User: A leucine sits exposed on a helix of an alphaproteobacterial MPN domain-containing protein, with arginines close by. That protein is the target, and I have a 64-residue minibinder to start from.

Target sequence: MSLVISTALLESIRTHARTAGSEECCGLLLGARESGHVAAVLPAANVAAEPRHFFEIDPAVLLRAHREARTGGPAILGHYHSHPEGNPTPSPVDAAMAQGDGEIWLLVGSNGAAQAWRAVPSGRLHGRFEPIALVEADAPPAAG

Starting binder: MSKRELSTLAKKAISMDNPELISDFADAFERINGGGNPETGPMSNDEVKELFQEVLDIFDKYEQ

Computed backbone of the complex, before any changes:
């Protein structure tokens, strides 16, 4: 399985991470569950008590996304968050939070590098995560 | 009362899979903290307290 995201949406996530500075940023990935195509990004405030080291998605964003998914809106594929001083690799803390339910975890590291993961019951990383391909769809060049 | 307790209650509401409950929670969060828009900044302690009480009242409405 792959996660497919436009360059514009991925850059919006990178911008959110840069704006958050030394704090972790987070938000939701919305789209088509069957194809792994991200149709929209829903940025959220990080409401963790220690946002330099942890993330917690603002429950208002969660509630809105879940209300919309139940009323004909896009599915929730998973979430993104940043590691401001680290690699785009899930930590043991991330693994403890994950439910092993197939949710997509999109991580952005300190230099804007992005990697996608799926939380599964028996993943290779921390017993929880499997890497999945991150496919960036580009806009055609202007010469076309 | 903490922001983490609010998140726990919101996740509980989602897990109950009751569309009216989820909508009432979403409406309360939108009214009090601006719908979680990152541009509004962090929720104040007074907003946390007000929202916590409101979501508890909503749960009471649905617990019968």
């Amino acid at each position: 399985m792959s996660l497919v995201i436009s360059t514009a949406l991925l850059e919006s996530i990178r911008t959110h991470a840069r704006t958050a500075g030394s704090e972790e940023c987070c938000g939701l990935l919305l789209g088509a569950r069957e194809s792994g195509h991200v149709a929209a990004v829903l940025p959220a405030a990080n409401v963790a008590a220690e946002p330099r080291h942890f993330f917690e998605i603002d429950p208002a964003v969660l509630l809105r996304a879940h209300r919309e998914a139940r009323t004909g809106g896009p599915a929730i594929l998973g979430h993104y968050h940043s590691h401001p001083e680290g690699n785009p690799t899930p930590s043991p803390v991330d693994a403890a939070m994950a439910q092993g339910d197939g949710e997509i975890w999109l991580l952005v590291g300190s230099n804007g590098a992005a990697q996608a993961w799926r939380a599964v019951p028996s993943g290779r990383l921390h017993g929880r995560f499997e890497p999945i391909a991150l496919v960036e769809a580009d806009a055609p060049p202007a010469a076309g | 009362m903490s922001k983490r307790e609010l998140s726990t209650l919101a996740k509980k509401a989602i897990s109950m899979d009751n569309p009216e409950l989820i909508s009432d929670f979403a409406d309360a969060f939108e009214r009090i903290n601006g719908g979680g828009n990152p541009e509004t900044g962090p929720m104040s302690n007074d907003e946390v307290k007000e929202l916590f009480q409101e979501v508890l009242d909503i749960f009471d409405k649905y617990e019968q």

How do they fit together?

Reply: The leucine is the target's L63. Binder helices 1 and 2 lie against the helix carrying it, and the loop after helix 2 reaches the target's P43 and A44. All structures and changes in binding discussed here come from computation, not measurement. Each step mutates the template, meaning the best design so far.

User: What does F25->M do in binder helix 2?

Reply: It brings a large predicted gain and becomes the template. Methionine rests on the target's L63, as phenylalanine did. Elsewhere, binder N33 gains a hydrogen bond to target D58, G36 makes a backbone hydrogen bond with target A45, and P38 reaches target H16, while A10 leaves target P59. The flexible side chain may let the binder settle more closely than the rigid ring allows.

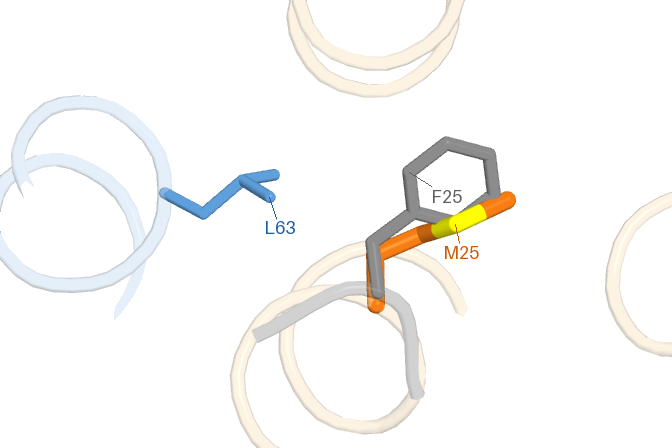
Binder F25->M beside target L63, with the old side chain in gray, the new one in orange and target residues in blue. Each close-up shows one of several predicted models, with close polar atoms joined by dashes; some don't hold up in repeat predictions, and the text doesn't count them.

User: And reversing a charge in helix 1, with R4->E?

Reply: The mutation is predicted to be tolerated, and the template stays. Arginine only grazes the target's A49, and glutamate finds no lasting partner. Binder A10 regains target P59, to no evident benefit.

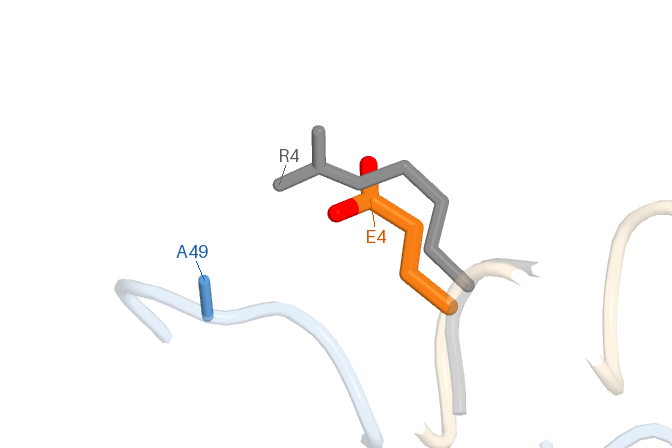
Binder R4->E near target A49.

User: What about I14->F, further along that helix?

Reply: This underperforms badly in silico. Isoleucine nestles against the target's L62, L63 and H66, whereas the phenylalanine variant cannot be placed reliably. The ring may be too bulky, though there are no trustworthy contacts to confirm that.

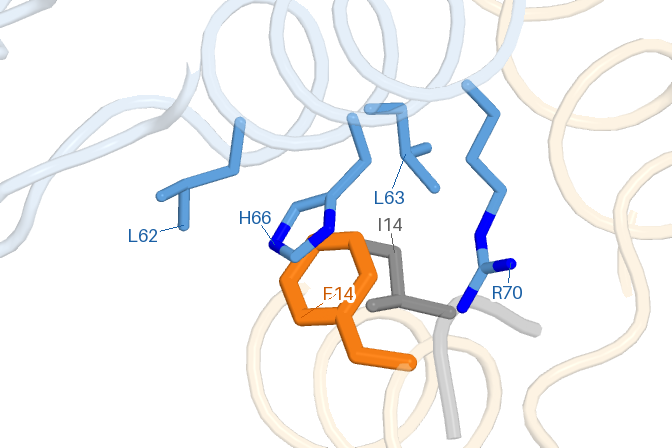
Binder I14->F with target L62, L63, H66 and R70.

User: How does I22->R fare in helix 2?

Reply: It is predicted to be severely damaging. Isoleucine lies against the target's H66, R67 and R70, and with arginine the binding position becomes uncertain. A positive charge beside those target arginines is a plausible cause.

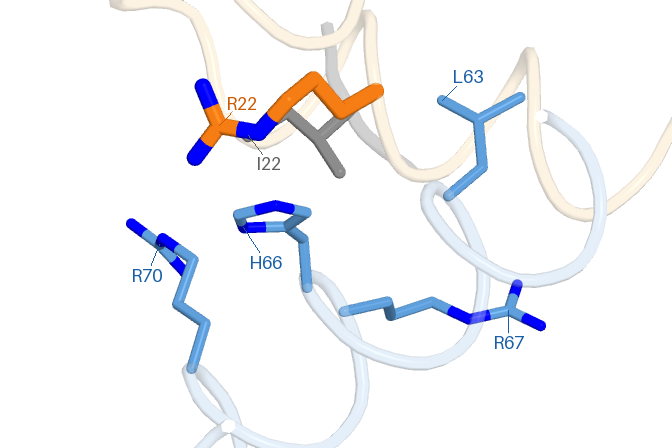
Binder I22->R with target L63, H66, R67 and R70.

User: What happens with S7->A in helix 1?

Reply: Predicted binding is essentially unchanged, so serine stays. It donates a hydrogen bond to the target's E56 and touches P59, while alanine simply rests against both. The binder's E30 salt bridge to target R64 also goes, along with the G36 bond to A45 and the P38 contact with H16. These all seem dispensable in this variant.

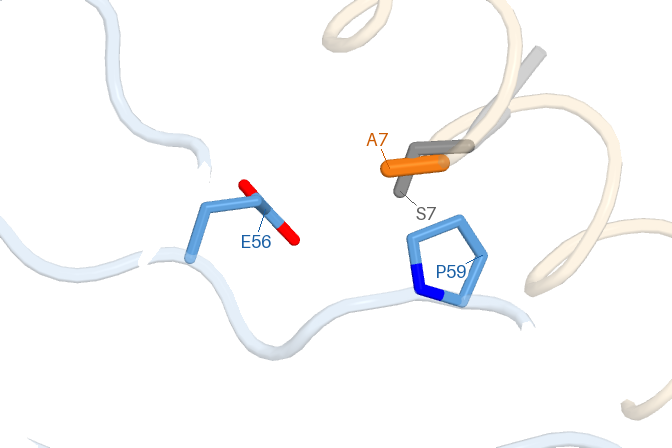
Binder S7->A with target E56 and P59.

User: What if position 14 takes a charge, with I14->E?

Reply: The result is a much poorer predicted binder. The packing against target L62, L63 and H66 disappears, glutamate holds no stable contact, and the binder adopts another pose. A carboxylate is costly to bury against leucines. Taken with the phenylalanine result, this suggests that both shape and hydrophobicity matter here.

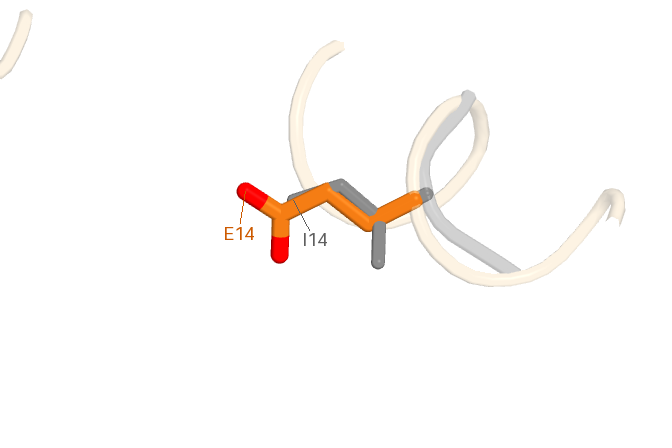
Binder I14->E, with the old binder laid onto the new pose and no target residue close enough to draw.

User: And R4->M?

Reply: That is computed to be neutral and is not kept. A faint contact with the target's A49 gives way to an equally faint one with E56. The binder loop loses its contacts with target A45, H16 and P43, without apparent cost. Position 4 seems too peripheral for its chemistry to matter much.

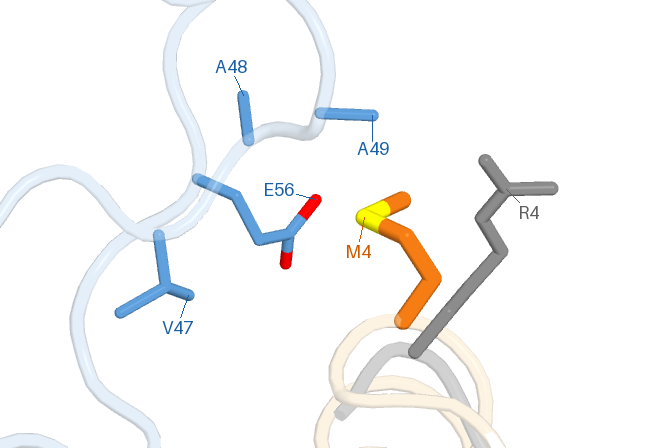
Binder R4->M with target V47, A48, A49 and E56.

User: What does N37->T do in the binder's loop?

Reply: It is predicted to be advantageous, so the template now carries M25 and T37. Asparagine just brushes the target's A45, while threonine brushes P43, A44, A45 and V61. Its methyl group may suit this nonpolar patch, or its branching may steady the loop, but such light contacts do not fully explain the gain.

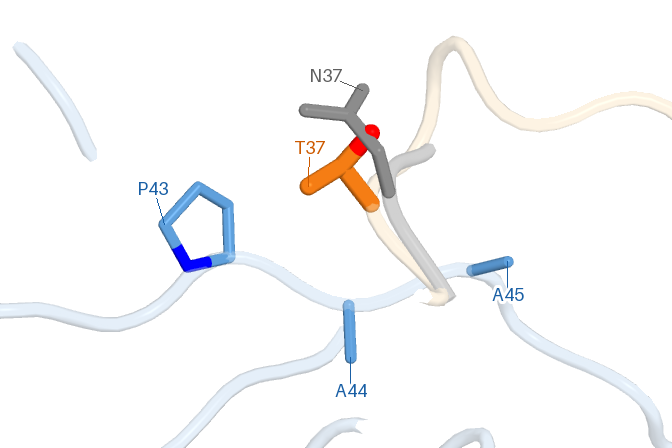
Binder N37->T with target P43, A44 and A45.

User: How about K12->R in helix 1?

Reply: There is no appreciable predicted gain or loss, and lysine remains. Neither side chain keeps in contact with the target, and the charge is conserved, so the interface has little to respond to.

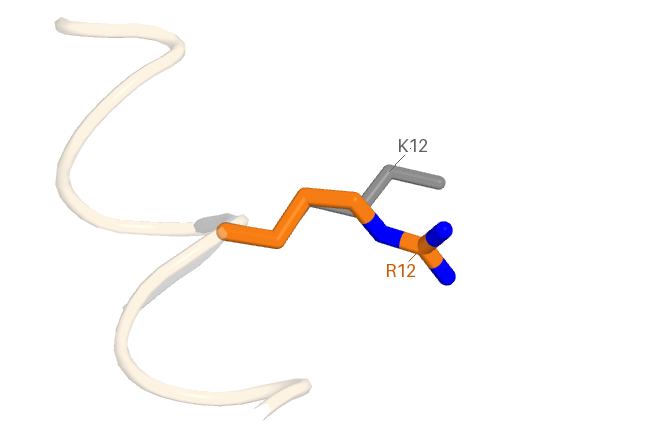
Binder K12->R, with no target residue close enough to draw.

User: What does R4->E do on this template?

Reply: Again it is predicted to be tolerated, and it is not adopted. Both side chains skim the target's A49, and binder S7 now leans on target E56. The charge at this edge appears unimportant.

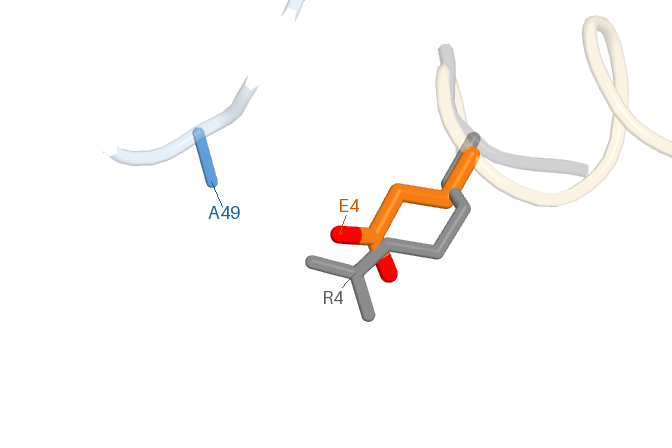
Binder R4->E near target A49, in the template carrying T37.

User: And F29->L in helix 2?

Reply: This is computed to be strongly unfavorable. Leucine touches the same target residues as phenylalanine: P59, A60 and L63. However, the binder loop loses the hydrogen bonds from G35 to target R64 and from G36 to A45, plus the P38 contact with H16. Helix 1 gains contacts with target V47, E56 and P59. The smaller side chain may fill the space less well and let the binder tilt.

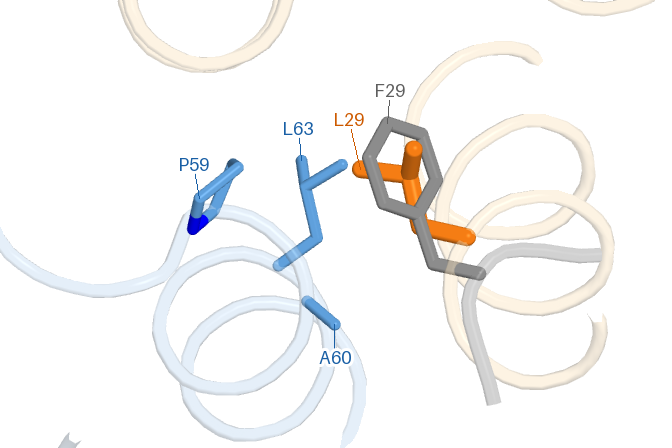
Binder F29->L with target P59, A60 and L63.

User: How does S7->A fare with T37 present?

Reply: It is neither a better nor a poorer predicted binder, so the template holds. Serine here only glances off the target's V47, E56 and P59. Alanine sits against E56, and binder I22 slips off target H66. The hydroxyl again looks optional.

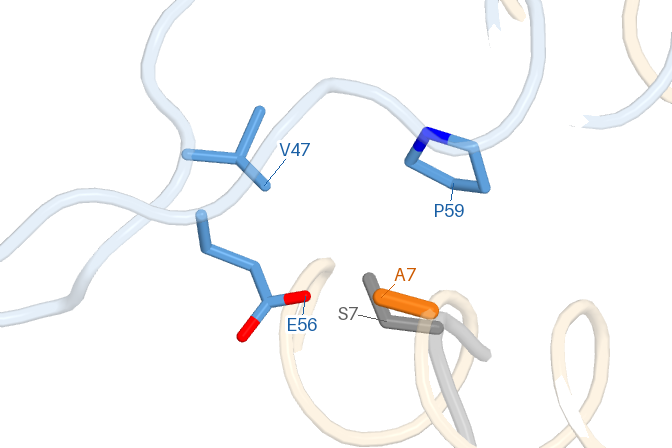
Binder S7->A with target V47, E56 and P59.

User: What about A26->Q in helix 2?

Reply: A large predicted loss follows. Alanine fits against the target's L63 and R67. Glutamine keeps those contacts, reaches R64 and forms a hydrogen bond to R67, as does binder S23. Helix 1 adds contacts too, while binder I22 loses target H66. The extra contacts do not account for the loss, but the longer side chain may crowd a spot where the helices approach closely.

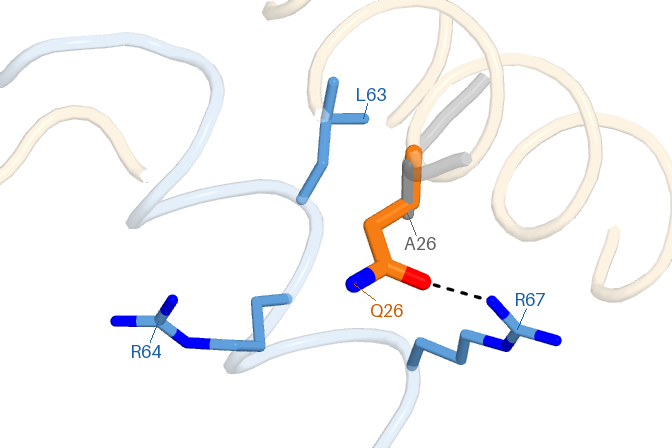
Binder A26->Q with target L63, R64 and R67.

User: And I22->H?

Reply: It underperforms the template by a wide margin in silico. Histidine retains the target's H66 and R67 and forms a hydrogen bond to the L63 backbone, but gives up isoleucine's contact with R70. Binder D17 loses its salt bridge to R70, and S23 comes off R67. A flat, polar ring probably substitutes poorly for an aliphatic group against the hydrocarbon stems of these arginines.

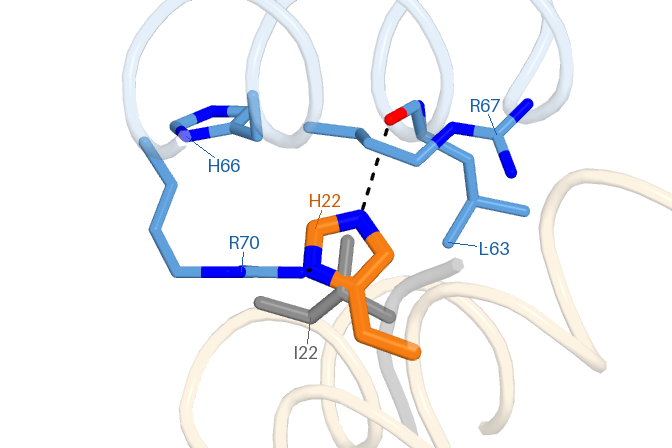
Binder I22->H with target L63, H66, R67 and R70.

User: What comes of P38->I in the loop?

Reply: The mutation is predicted to be highly damaging. Proline tucks against the target's H16, P43 and A44, whereas isoleucine makes no persistent contact. The hydrogen bonds from binder N33 to target D58 and from G36 to A45 vanish too. New contacts from S7 to target P59 and E30 to R67 do not compensate. Proline restricts the backbone, so it probably shapes the loop as well as touching the target.

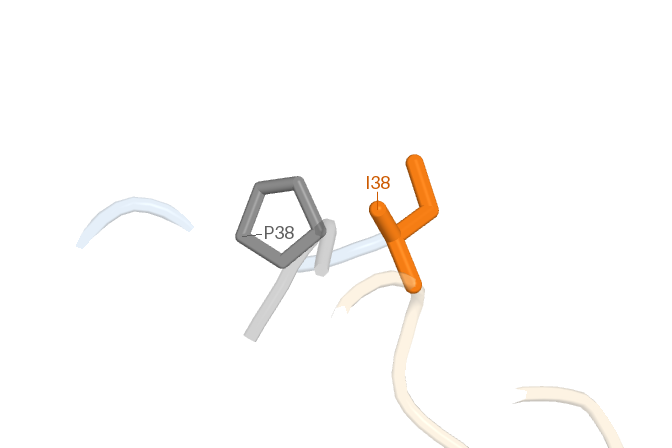
Binder P38->I, with the old binder laid onto the new pose and no target residue close enough to draw.

User: What does F29->V do?

Reply: It makes a far poorer predicted binder. Of phenylalanine's target partners, valine keeps A60 but loses P59 and L63. Binder K3 and L6 pick up target V47 and P59, while the links to D58, A45 and H16 are lost. As with leucine, the side chain seems too small to replace the ring.

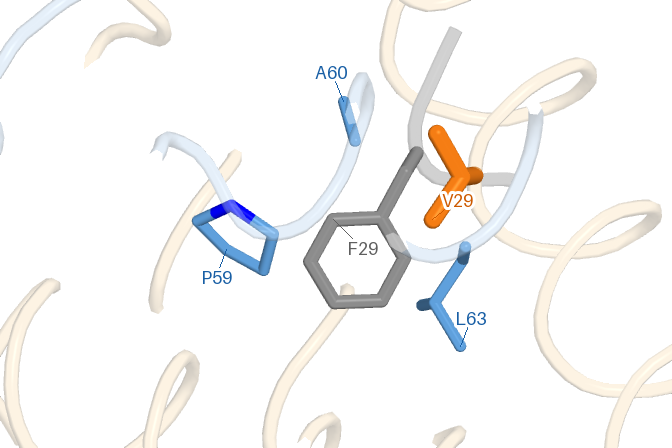
Binder F29->V with target P59, A60 and L63.

User: And D17->E, in the loop between helices 1 and 2?

Reply: It is computed to make little difference, and aspartate stays. Aspartate forms a salt bridge with the target's R70, which the longer glutamate hardly reaches. That bridge therefore seems to contribute little, although the nearby negative charge may still help.

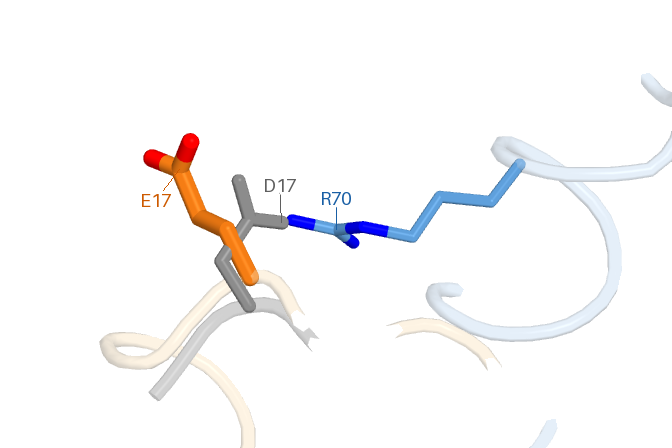
Binder D17->E with target R70.

User: What about I22->R on the current template?

Reply: Once more it is computed to be very unfavorable. Arginine loses isoleucine's packing on the target's H66 and R67 and lies against R70, putting like charges together. The binder's D17 bridge to R70 and S23 contact with R67 also go. Since histidine fares badly too, lost aliphatic packing probably matters alongside repulsion.

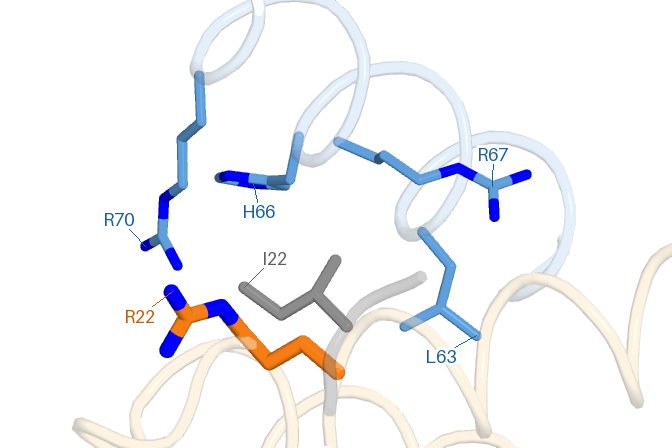
Binder I22->R with target L63, H66, R67 and R70, in the template carrying T37.

User: Which design comes out best overall?

Reply: The one carrying F25->M and N37->T. It is a far better predicted binder than the start, and its interface is modelled with confidence.

Final binder: MSKRELSTLAKKAISMDNPELISDMADAFERINGGGTPETGPMSNDEVKELFQEVLDIFDKYEQ

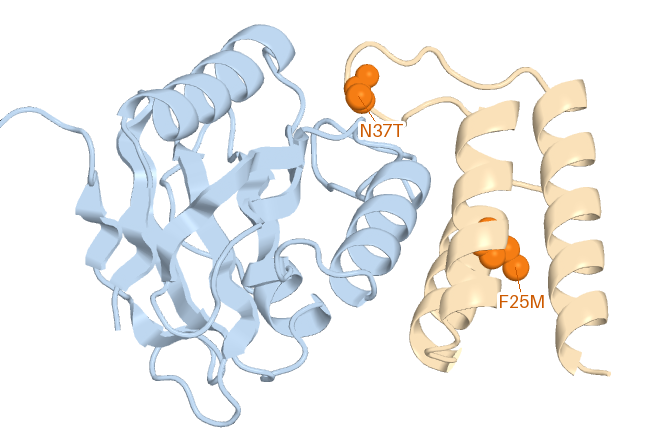
The whole final complex, with the target in pale blue, the binder in pale orange and the side chains that differ from the start as orange spheres.

User: So what does this target want from a binder?

Reply: The predictions favor a closely fitted hydrophobic surface around the target's L63. On the binder, that means a branched aliphatic residue at 14, flexible methionine at 25, small alanine at 26 and a full aromatic ring at 29. Isoleucine at 22 suits the target's H66, R67 and R70. In the loop, they favor threonine at 37 and proline at 38, facing the target's P43 and A44.

Around this core, binder K11, D17, D27 and E30 pair with target E56, R70, R67 and R64, respectively. Of these, only D17 is varied, and its bridge looks optional. Binder positions 4, 7 and 12 accept the substitutions tried.

The predictions argue against a ring or a negative charge at 14, polar or positive groups at 22, extra bulk at 26, a smaller residue at 29 and replacing the proline at 38. An added hydrogen bond does not appear to make up for a poorer fit in the core.